An arginine on a loop of the target, a cupin type-2 domain-containing protein from Dikarya, sits among acidic side chains of a bound nanobody. Neighbouring loops and strands complete the site. The structures and outcomes here all come from computer prediction, with no experiment behind them.

The target sequence is: MPATSIPSILQSFTTLWSPRLVATVNDTDIKVAKLDGPFIFHAHPDSDELFYVLSGELTLEIEGADSVEMTAGDVYVVKRGVSHRPVARRAEVLMVERIGTVNTGDQPVSERTRVPEDVRGADT

The starting binder is: QVQLVESGGGLVQAGGSLRLSCAASGSFSSDNVMGWYRQAPGKQRELVAAINDEGGTGYADSVKGRFTISRDNAKNTVYLQMNSLKPGDTAVYYCNLFDWSGSGFTEYWGQGTQVTVSS

Modelled complex:
């Protein structure tokens, strides 16, 4: 079973804010996405969310605290219950989060809630 | 100072089409993201569509295949072509410009344009 190429996955789509599921480890999903501009404030009440910047710039606006500014190679974990808004400048990011986590978090299920496309093994 | 001027909203029957426009004026970098958000009464504002300066686009799932965002960089204008409109698309639509300049960002909002879709 060959390795999954994250660069190849990222080159296969141009869609923004549409995470692709690239791996699952235990009860945790590994996703990649292209981000540009702001998202919405949201929180995951029962799970942490890791952001790892592959390229570009990502600012995590944290409600009630200083923003977290990230560039390629930076990792940050948003703890459960913390409201945050990702704001990106042509960023490609890897995210690690519990299976079944949706991108709008604690907001009501809405038209912005996305189920990630499963791309596991797409570059084999 | 940046101003965003929206136009093209109105009343339309279900199944109809509208085209929204938003012209940006003032001083901002070429490294920006323009987009459309909407807010229905009693609901949170949601992203509808966004487009960056390189033509990368993103859409809410509820509008994919029906709405198309485009931009004319020479005119600093973003467009939203809305086809196959449904009553659930009724909302105030806001233009947004997210400007990356210097070591930070600034976001600008239009005043909004009403879109009403009757059944």
């Amino acid at each position: 079973m060959p390795a999954t190429s994250i660069p190849s996955i990222l080159q296969s789509f141009t869609t923004l804010w549409s995470p692709r599921l690239v791996a699952t480890v235990n009860d945790t999903d590994i996703k990649v996405a292209k981000l540009d501009g702001p998202f919405i404030f949201h929180a995951h009440p029962d799970s942490d969310e890791l952001f790892y910047v592959l390229s570009g710039e990502l600012t995590l606006e944290i409600e009630g605290a200083d923003s977290v500014e990230m560039t390629a190679g930076d990792v940050y974990v948003v703890k459960r219950g913390v409201s945050h808004r990702p704001v990106a400048r042509r960023a490609e990011v890897l995210m690690v989060e519990r299976i079944g986590t949706v991108n709008t978090g604690d907001q009501p299920v809405s038209e912005r809630t996305r189920v990630p496309e499963d791309v596991r093994g797409a570059d084999t | 100072q940046v101003q965003l001027v929206e136009s093209g909203g109105g009343l339309v029957q279900a199944g109809g089409s509208l085209r929204l426009s938003c012209a940006a004026s003032g001083s901002f970098s070429s490294d920006n993201v323009m987009g459309w958000y909407r807010q229905a009464p009693g609901k949170q504002r949601e992203l509808v569509a966004a487009i960056n300066d390189e033509g990368g686009t993103g859409y809410a799932d509820s509008v994919k295949g029906r709405f198309t965002i485009s931009r004319d960089n020479a005119k600093n204008t973003v467009y939203l072509q809305m086809n196959s409109l449904k009553p659930g698309d009724t909302a105030v639509y806001y233009c947004n410009l997210f400007d990356w300049s210097g070591s930070g960002f600034t976001e600008y909002w239009g005043q909004g344009t009403q879109v009403t879709v009757s059944s």

Numbering runs sequentially along each chain rather than by an antibody scheme. That arginine, the target's Arg90, pairs with the binder's Asp31 in CDR1 and Asp53 and Glu54 in CDR2. The binder's CDR3 lies against target strand residues Arg85 and Val87 to Arg89. Each trial alters the working design, the best so far, and is compared with it.

Trial 1 puts tryptophan in place of Glu54, which our calculations indicate disfavors complex formation. The glutamate packs against the target's Arg90 and forms a salt bridge with it. The variant yields no reliable pose, so lost charge and added bulk are only possible explanations.

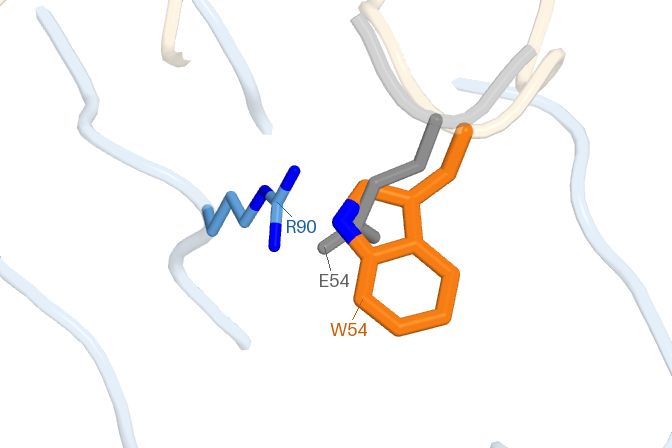
Tryptophan in place of Glu54 near target Arg90, with the old side chain gray, the new one orange and target residues blue. In every panel, a dashed line is a polar contact in that particular model; a bond that most other predictions lack is treated as absent in the text.

With leucine in place of Tyr59 in CDR2, trial 2's binder is predicted to hold the target more firmly. Neither residue touches the target consistently, and the binder's Asn52 stops packing on target Asp36, so the contacts do not explain the gain. Leu59 is carried forward.

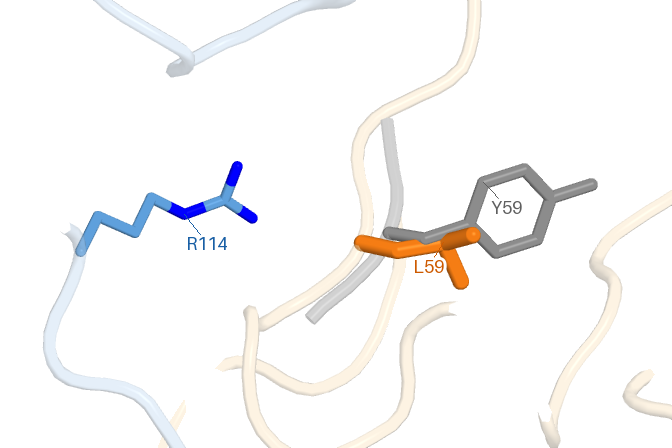
Leucine in place of Tyr59, with target Arg114.

Trial 3 combines isoleucine in place of Val33 with phenylalanine in place of Trp100, and the computed outcome is strongly negative for binding. In CDR1, isoleucine covers target Asp36 and Gly37 as valine does. In CDR3, the smaller ring keeps target Ala88 and Arg89 but loses Val87. This trial alone cannot divide the cost between them.

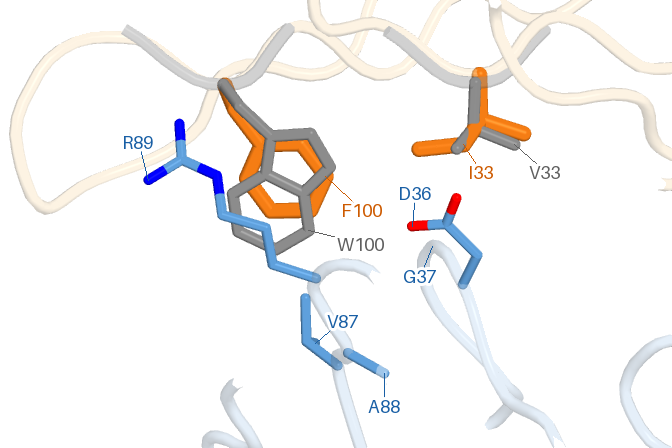
Isoleucine in place of Val33 and phenylalanine in place of Trp100, with target Asp36, Gly37 and Val87 to Arg89.

For trial 4's binder, carrying leucine in place of Phe98, predicted association is heavily disfavored. This CDR3 ring spans the target's Gly37, Pro38 and Val87, while leucine reaches only Pro38. A broad, flat side chain probably suits this nonpolar patch better.

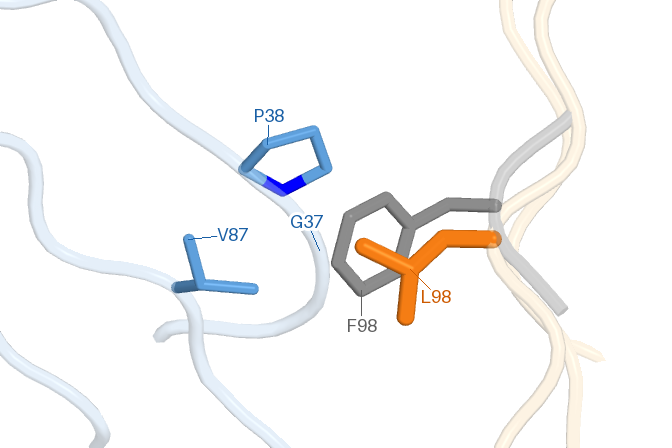
Leucine in place of Phe98, with target Gly37, Pro38 and Val87.

Trial 5 tests phenylalanine in place of Trp100 alone, and the calculations indicate that it disfavors the complex. Packing on target Val87 again disappears. The loss is milder than in trial 3, suggesting that isoleucine at binder position 33 adds its own cost, perhaps through crowding.

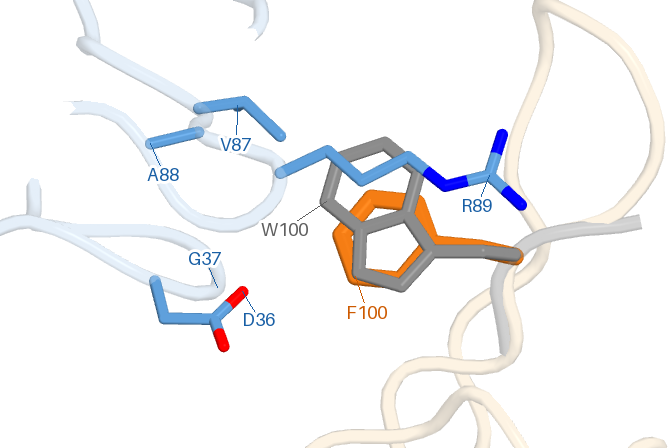
Phenylalanine in place of Trp100, with target Asp36, Gly37 and Val87 to Arg89.

With arginine in place of Asp53, trial 6's binder is expected to hold the target far less firmly. Aspartate forms a salt bridge with target Arg90, and the variant has no dependable pose. Repulsion between the two arginines is a likely cause.

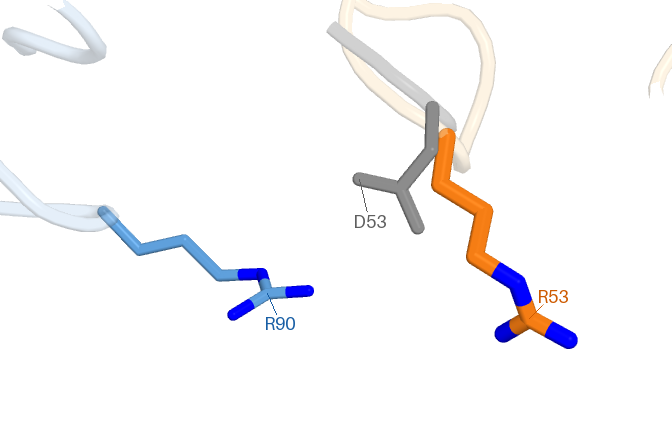
Arginine in place of Asp53, with target Arg90.

Trial 7 pairs asparagine in place of Asp53 with phenylalanine in place of Trp100, and the computed result is negative for binding. The salt bridge to target Arg90 becomes a hydrogen bond. Phenylalanine loses target Val87 but gains Gly37 and a backbone hydrogen bond to Arg89, while the binder's Leu47 picks up target Trp17. The setback resembles that of phenylalanine alone, so a neutral residue at 53 seems easier to accommodate than a positive one.

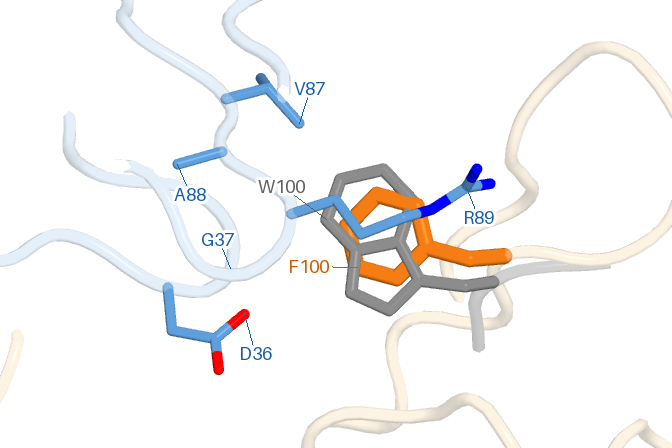
Phenylalanine in place of Trp100, with target Asp36, Gly37 and Val87 to Arg89.

For trial 8's binder, with aspartate in place of Gly56 in CDR2, predicted association is favored over the working design. Glycine only grazes target Thr14 and Leu16, whereas aspartate packs against Leu16. The binder's Asp61 also gains a salt bridge to target Arg114. Either contact may contribute, and Asp56 is kept.

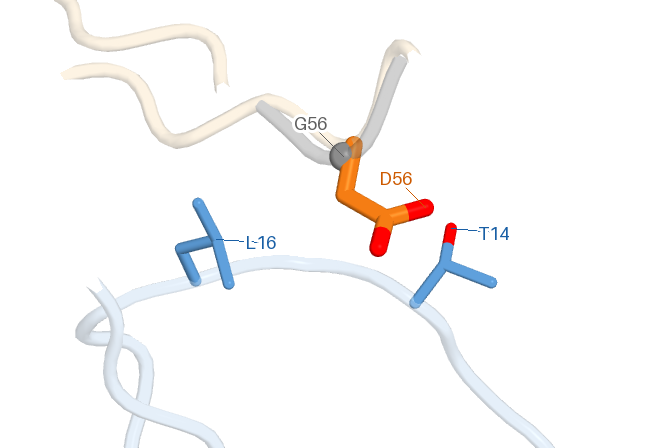
Aspartate in place of Gly56, with target Thr14 and Leu16.

Trial 9 puts valine in place of Phe98, which the calculations indicate strongly disfavors complex formation. Valine retains target Pro38 but misses Gly37 and Val87, and the binder's Asp61 and Ser62 lose hydrogen bonds to the target backbone. Again, a smaller aliphatic group seems unable to cover the patch.

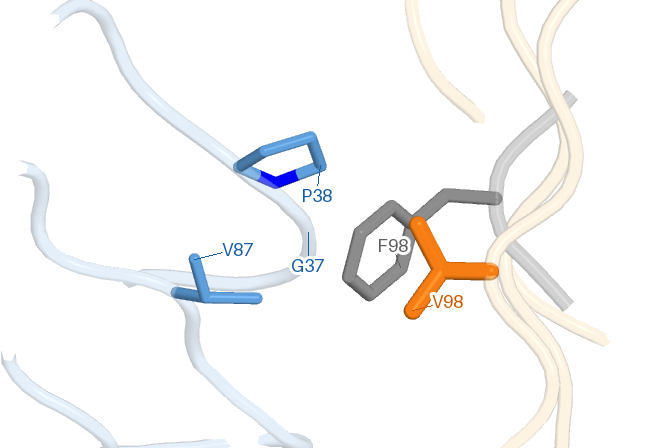
Valine in place of Phe98, with target Gly37, Pro38 and Val87.

With tyrosine in place of Leu59 and leucine in place of Phe98, trial 10's binder is predicted to hold less firmly. Position 59 loses the backbone hydrogen bond it now makes to target Arg114 and only brushes Leu16. Leu98 reaches target Pro38 and Val87 but not Gly37. Keeping Val87 may explain why the drop is smaller than in trial 4, though other contacts shift too.

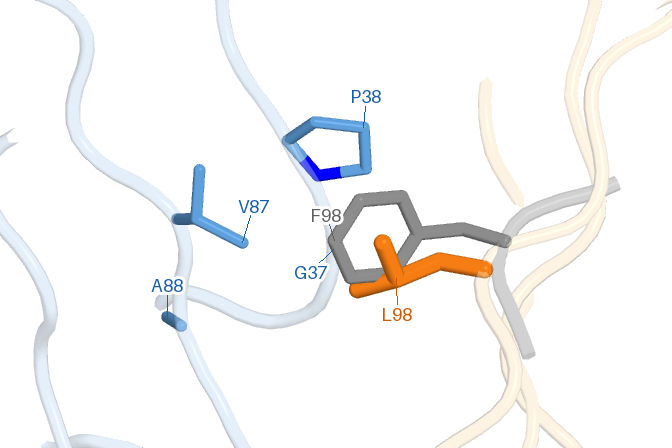
Leucine in place of Phe98, with target Gly37, Pro38, Val87 and Ala88.

Trial 11 puts isoleucine in place of Asp31, and the computed outcome is negative for binding. Aspartate bridges the target's Arg89 and Arg90, while isoleucine scarcely meets Arg90. The binder's Glu46 also loses its salt bridge to target Arg112. A hydrocarbon cannot balance adjacent positive charges, which probably accounts for the decline.

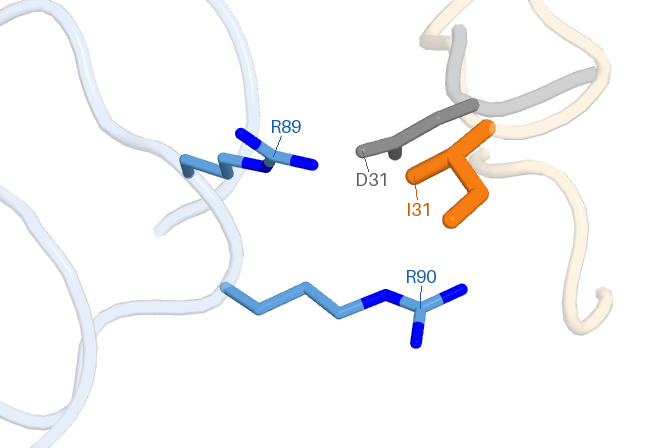
Isoleucine in place of Asp31, with target Arg89 and Arg90.

For trial 12's binder, carrying threonine in place of Asp56 and lysine in place of Glu107, predicted association is sharply disfavored. In the working design, Asp56 rests on target Leu16, and Glu107 in CDR3 pairs with target Arg85. The variant finds no convincing pose. Lysine could repel Arg85, but neither substitution is isolated here.

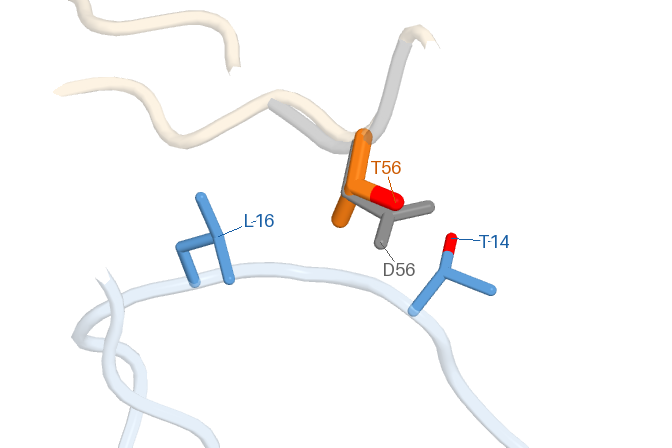
Threonine in place of Asp56, with the variant laid onto the earlier design's pose beside target Thr14 and Leu16.

Trial 13 places threonine in place of Glu107, and our calculations indicate that this greatly disfavors the complex. The salt bridge to target Arg85 vanishes. The binder's framework residues Tyr37, Glu46 and Leu47 also lose contacts with target Pro38, Arg112 and Phe39, respectively, suggesting that the bridge helps seat the whole nanobody.

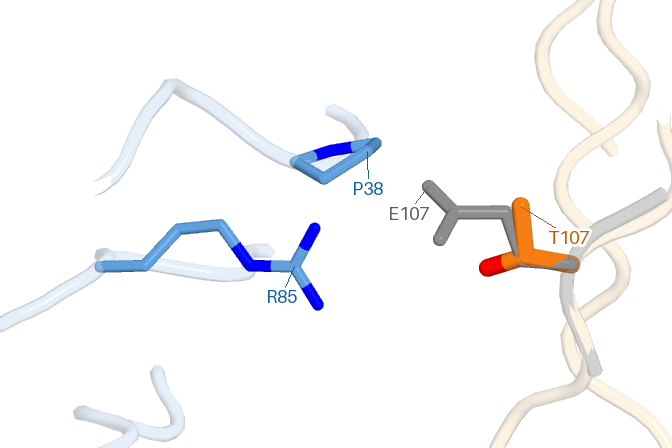
Threonine in place of Glu107, with target Pro38 and Arg85.

With aspartate in place of Glu107, trial 14's binder is modelled as holding less firmly. The salt bridge to target Arg85 survives, but the binder's Glu46 and Asp61 lose contacts with target Arg112 and Val115. Aspartate is one methylene shorter, so keeping the bridge may pull the binder out of position.

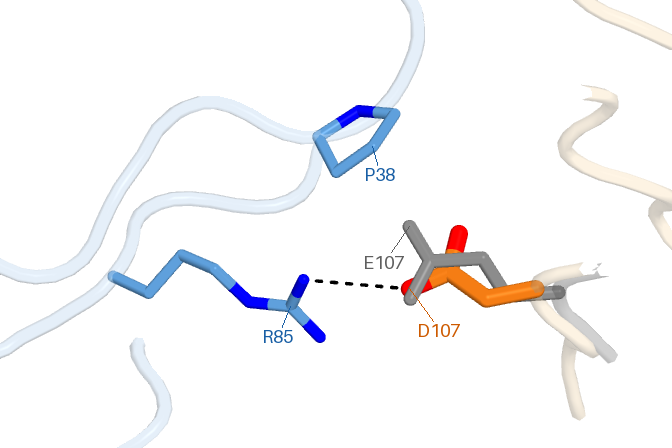
Aspartate in place of Glu107, with target Pro38 and Arg85.

Trial 15 brings tyrosine in place of Asn52 and asparagine in place of Thr57, both in CDR2, and the computed effect on binding is strongly negative. Asn52 hydrogen-bonds to target Asp36, and Thr57 pairs backbone to backbone with target Leu16. Tyrosine may be too bulky, but without a trustworthy pose or separate tests the cause stays open.

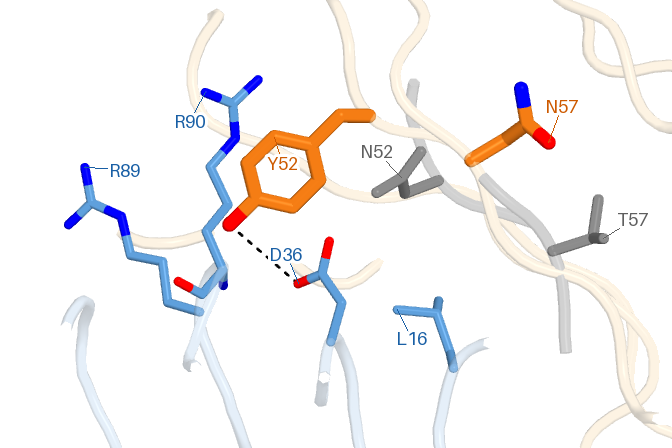
Tyrosine in place of Asn52 and asparagine in place of Thr57, with target Leu16, Asp36, Arg89 and Arg90.

For trial 16's binder, with alanine in place of Leu59, predicted association is about on par with the working design, so leucine stays. The backbone hydrogen bond to target Arg114 goes, as do the binder's Gln44 and Glu46 contacts with target Gln107 and Arg112. These appear dispensable, and the gain in trial 2 may owe more to removing tyrosine than to adding leucine.

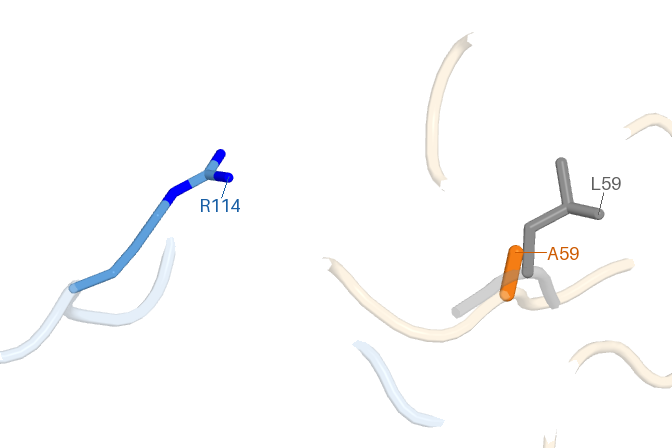
Alanine in place of Leu59, with target Arg114.

Trial 17 combines phenylalanine in place of Trp100 with tryptophan in place of Phe105, which the calculations indicate favors complex formation. Phe100 keeps target Ala88 and Arg89 but gives up Val87. Trp105, also in CDR3, stays on Val87 and extends to target Glu61, while the binder's Gln44 and Glu46 contacts lapse. Since Phe100 alone is a setback in an earlier design, the larger ring at 105 plausibly compensates, although it is never tested alone. Both substitutions are carried forward.

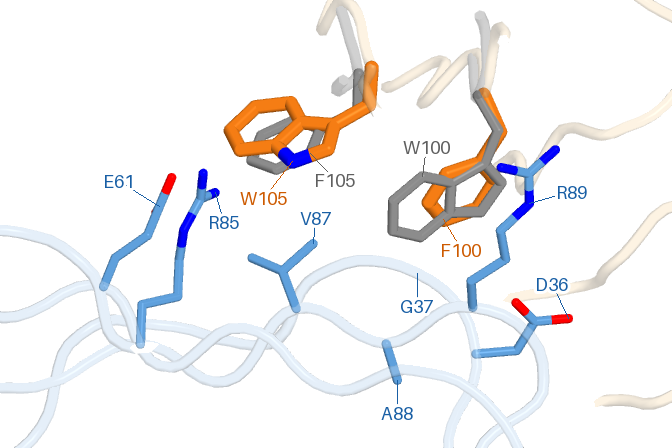
Phenylalanine in place of Trp100 and tryptophan in place of Phe105, with target Glu61, Arg85 and Val87 to Arg89.

With aspartate in place of Glu107 in this new working design, trial 18's binder is predicted to hold far less firmly. The shorter acid now hardly reaches target Arg85. Losing the salt bridge may explain why the cost exceeds that in trial 14.

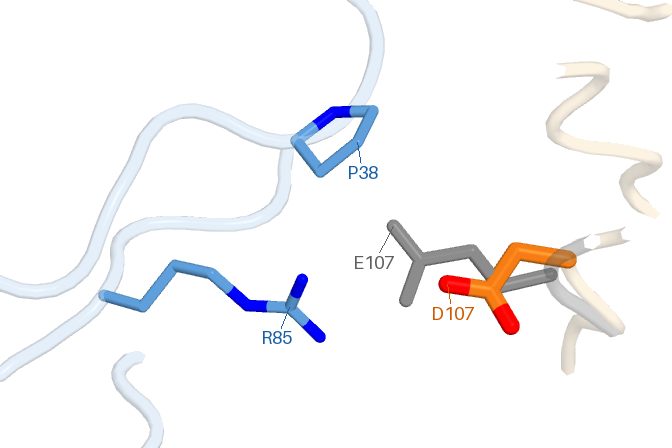
Aspartate in place of Glu107, with target Pro38 and Arg85.

The best design overall comes from trial 17 and carries Asp56, Leu59, Phe100 and Trp105. It is predicted to bind far better than the starting nanobody, with a confidently modelled interface.

Its sequence is: QVQLVESGGGLVQAGGSLRLSCAASGSFSSDNVMGWYRQAPGKQRELVAAINDEGDTGLADSVKGRFTISRDNAKNTVYLQMNSLKPGDTAVYYCNLFDFSGSGWTEYWGQGTQVTVSS

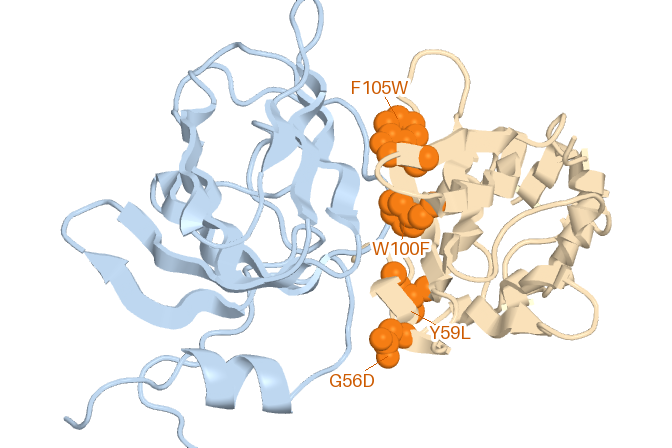
The whole final complex, with the target pale blue, the binder pale orange and side chains that differ from the start as orange spheres.

The predictions favor a binder that meets this target's arginines with acids: Asp31, Asp53 and Glu54 around target Arg89 and Arg90, and Glu107, with its full reach, at target Arg85. They favor aromatic cover between those sites, with the binder's Phe98 over target Pro38 and Val87, and Phe100 and Trp105 together across target Val87 to Arg89 and Glu61. Near target Leu16 they prefer aspartate to glycine at binder position 56, and leucine or alanine to tyrosine at 59. The binder's Val33, Asn52 and Thr57 are best retained, though the evidence comes from paired substitutions. The changes to avoid are positive or nonpolar residues facing the arginines, a shorter side chain at binder position 107, and a smaller aliphatic residue at 98.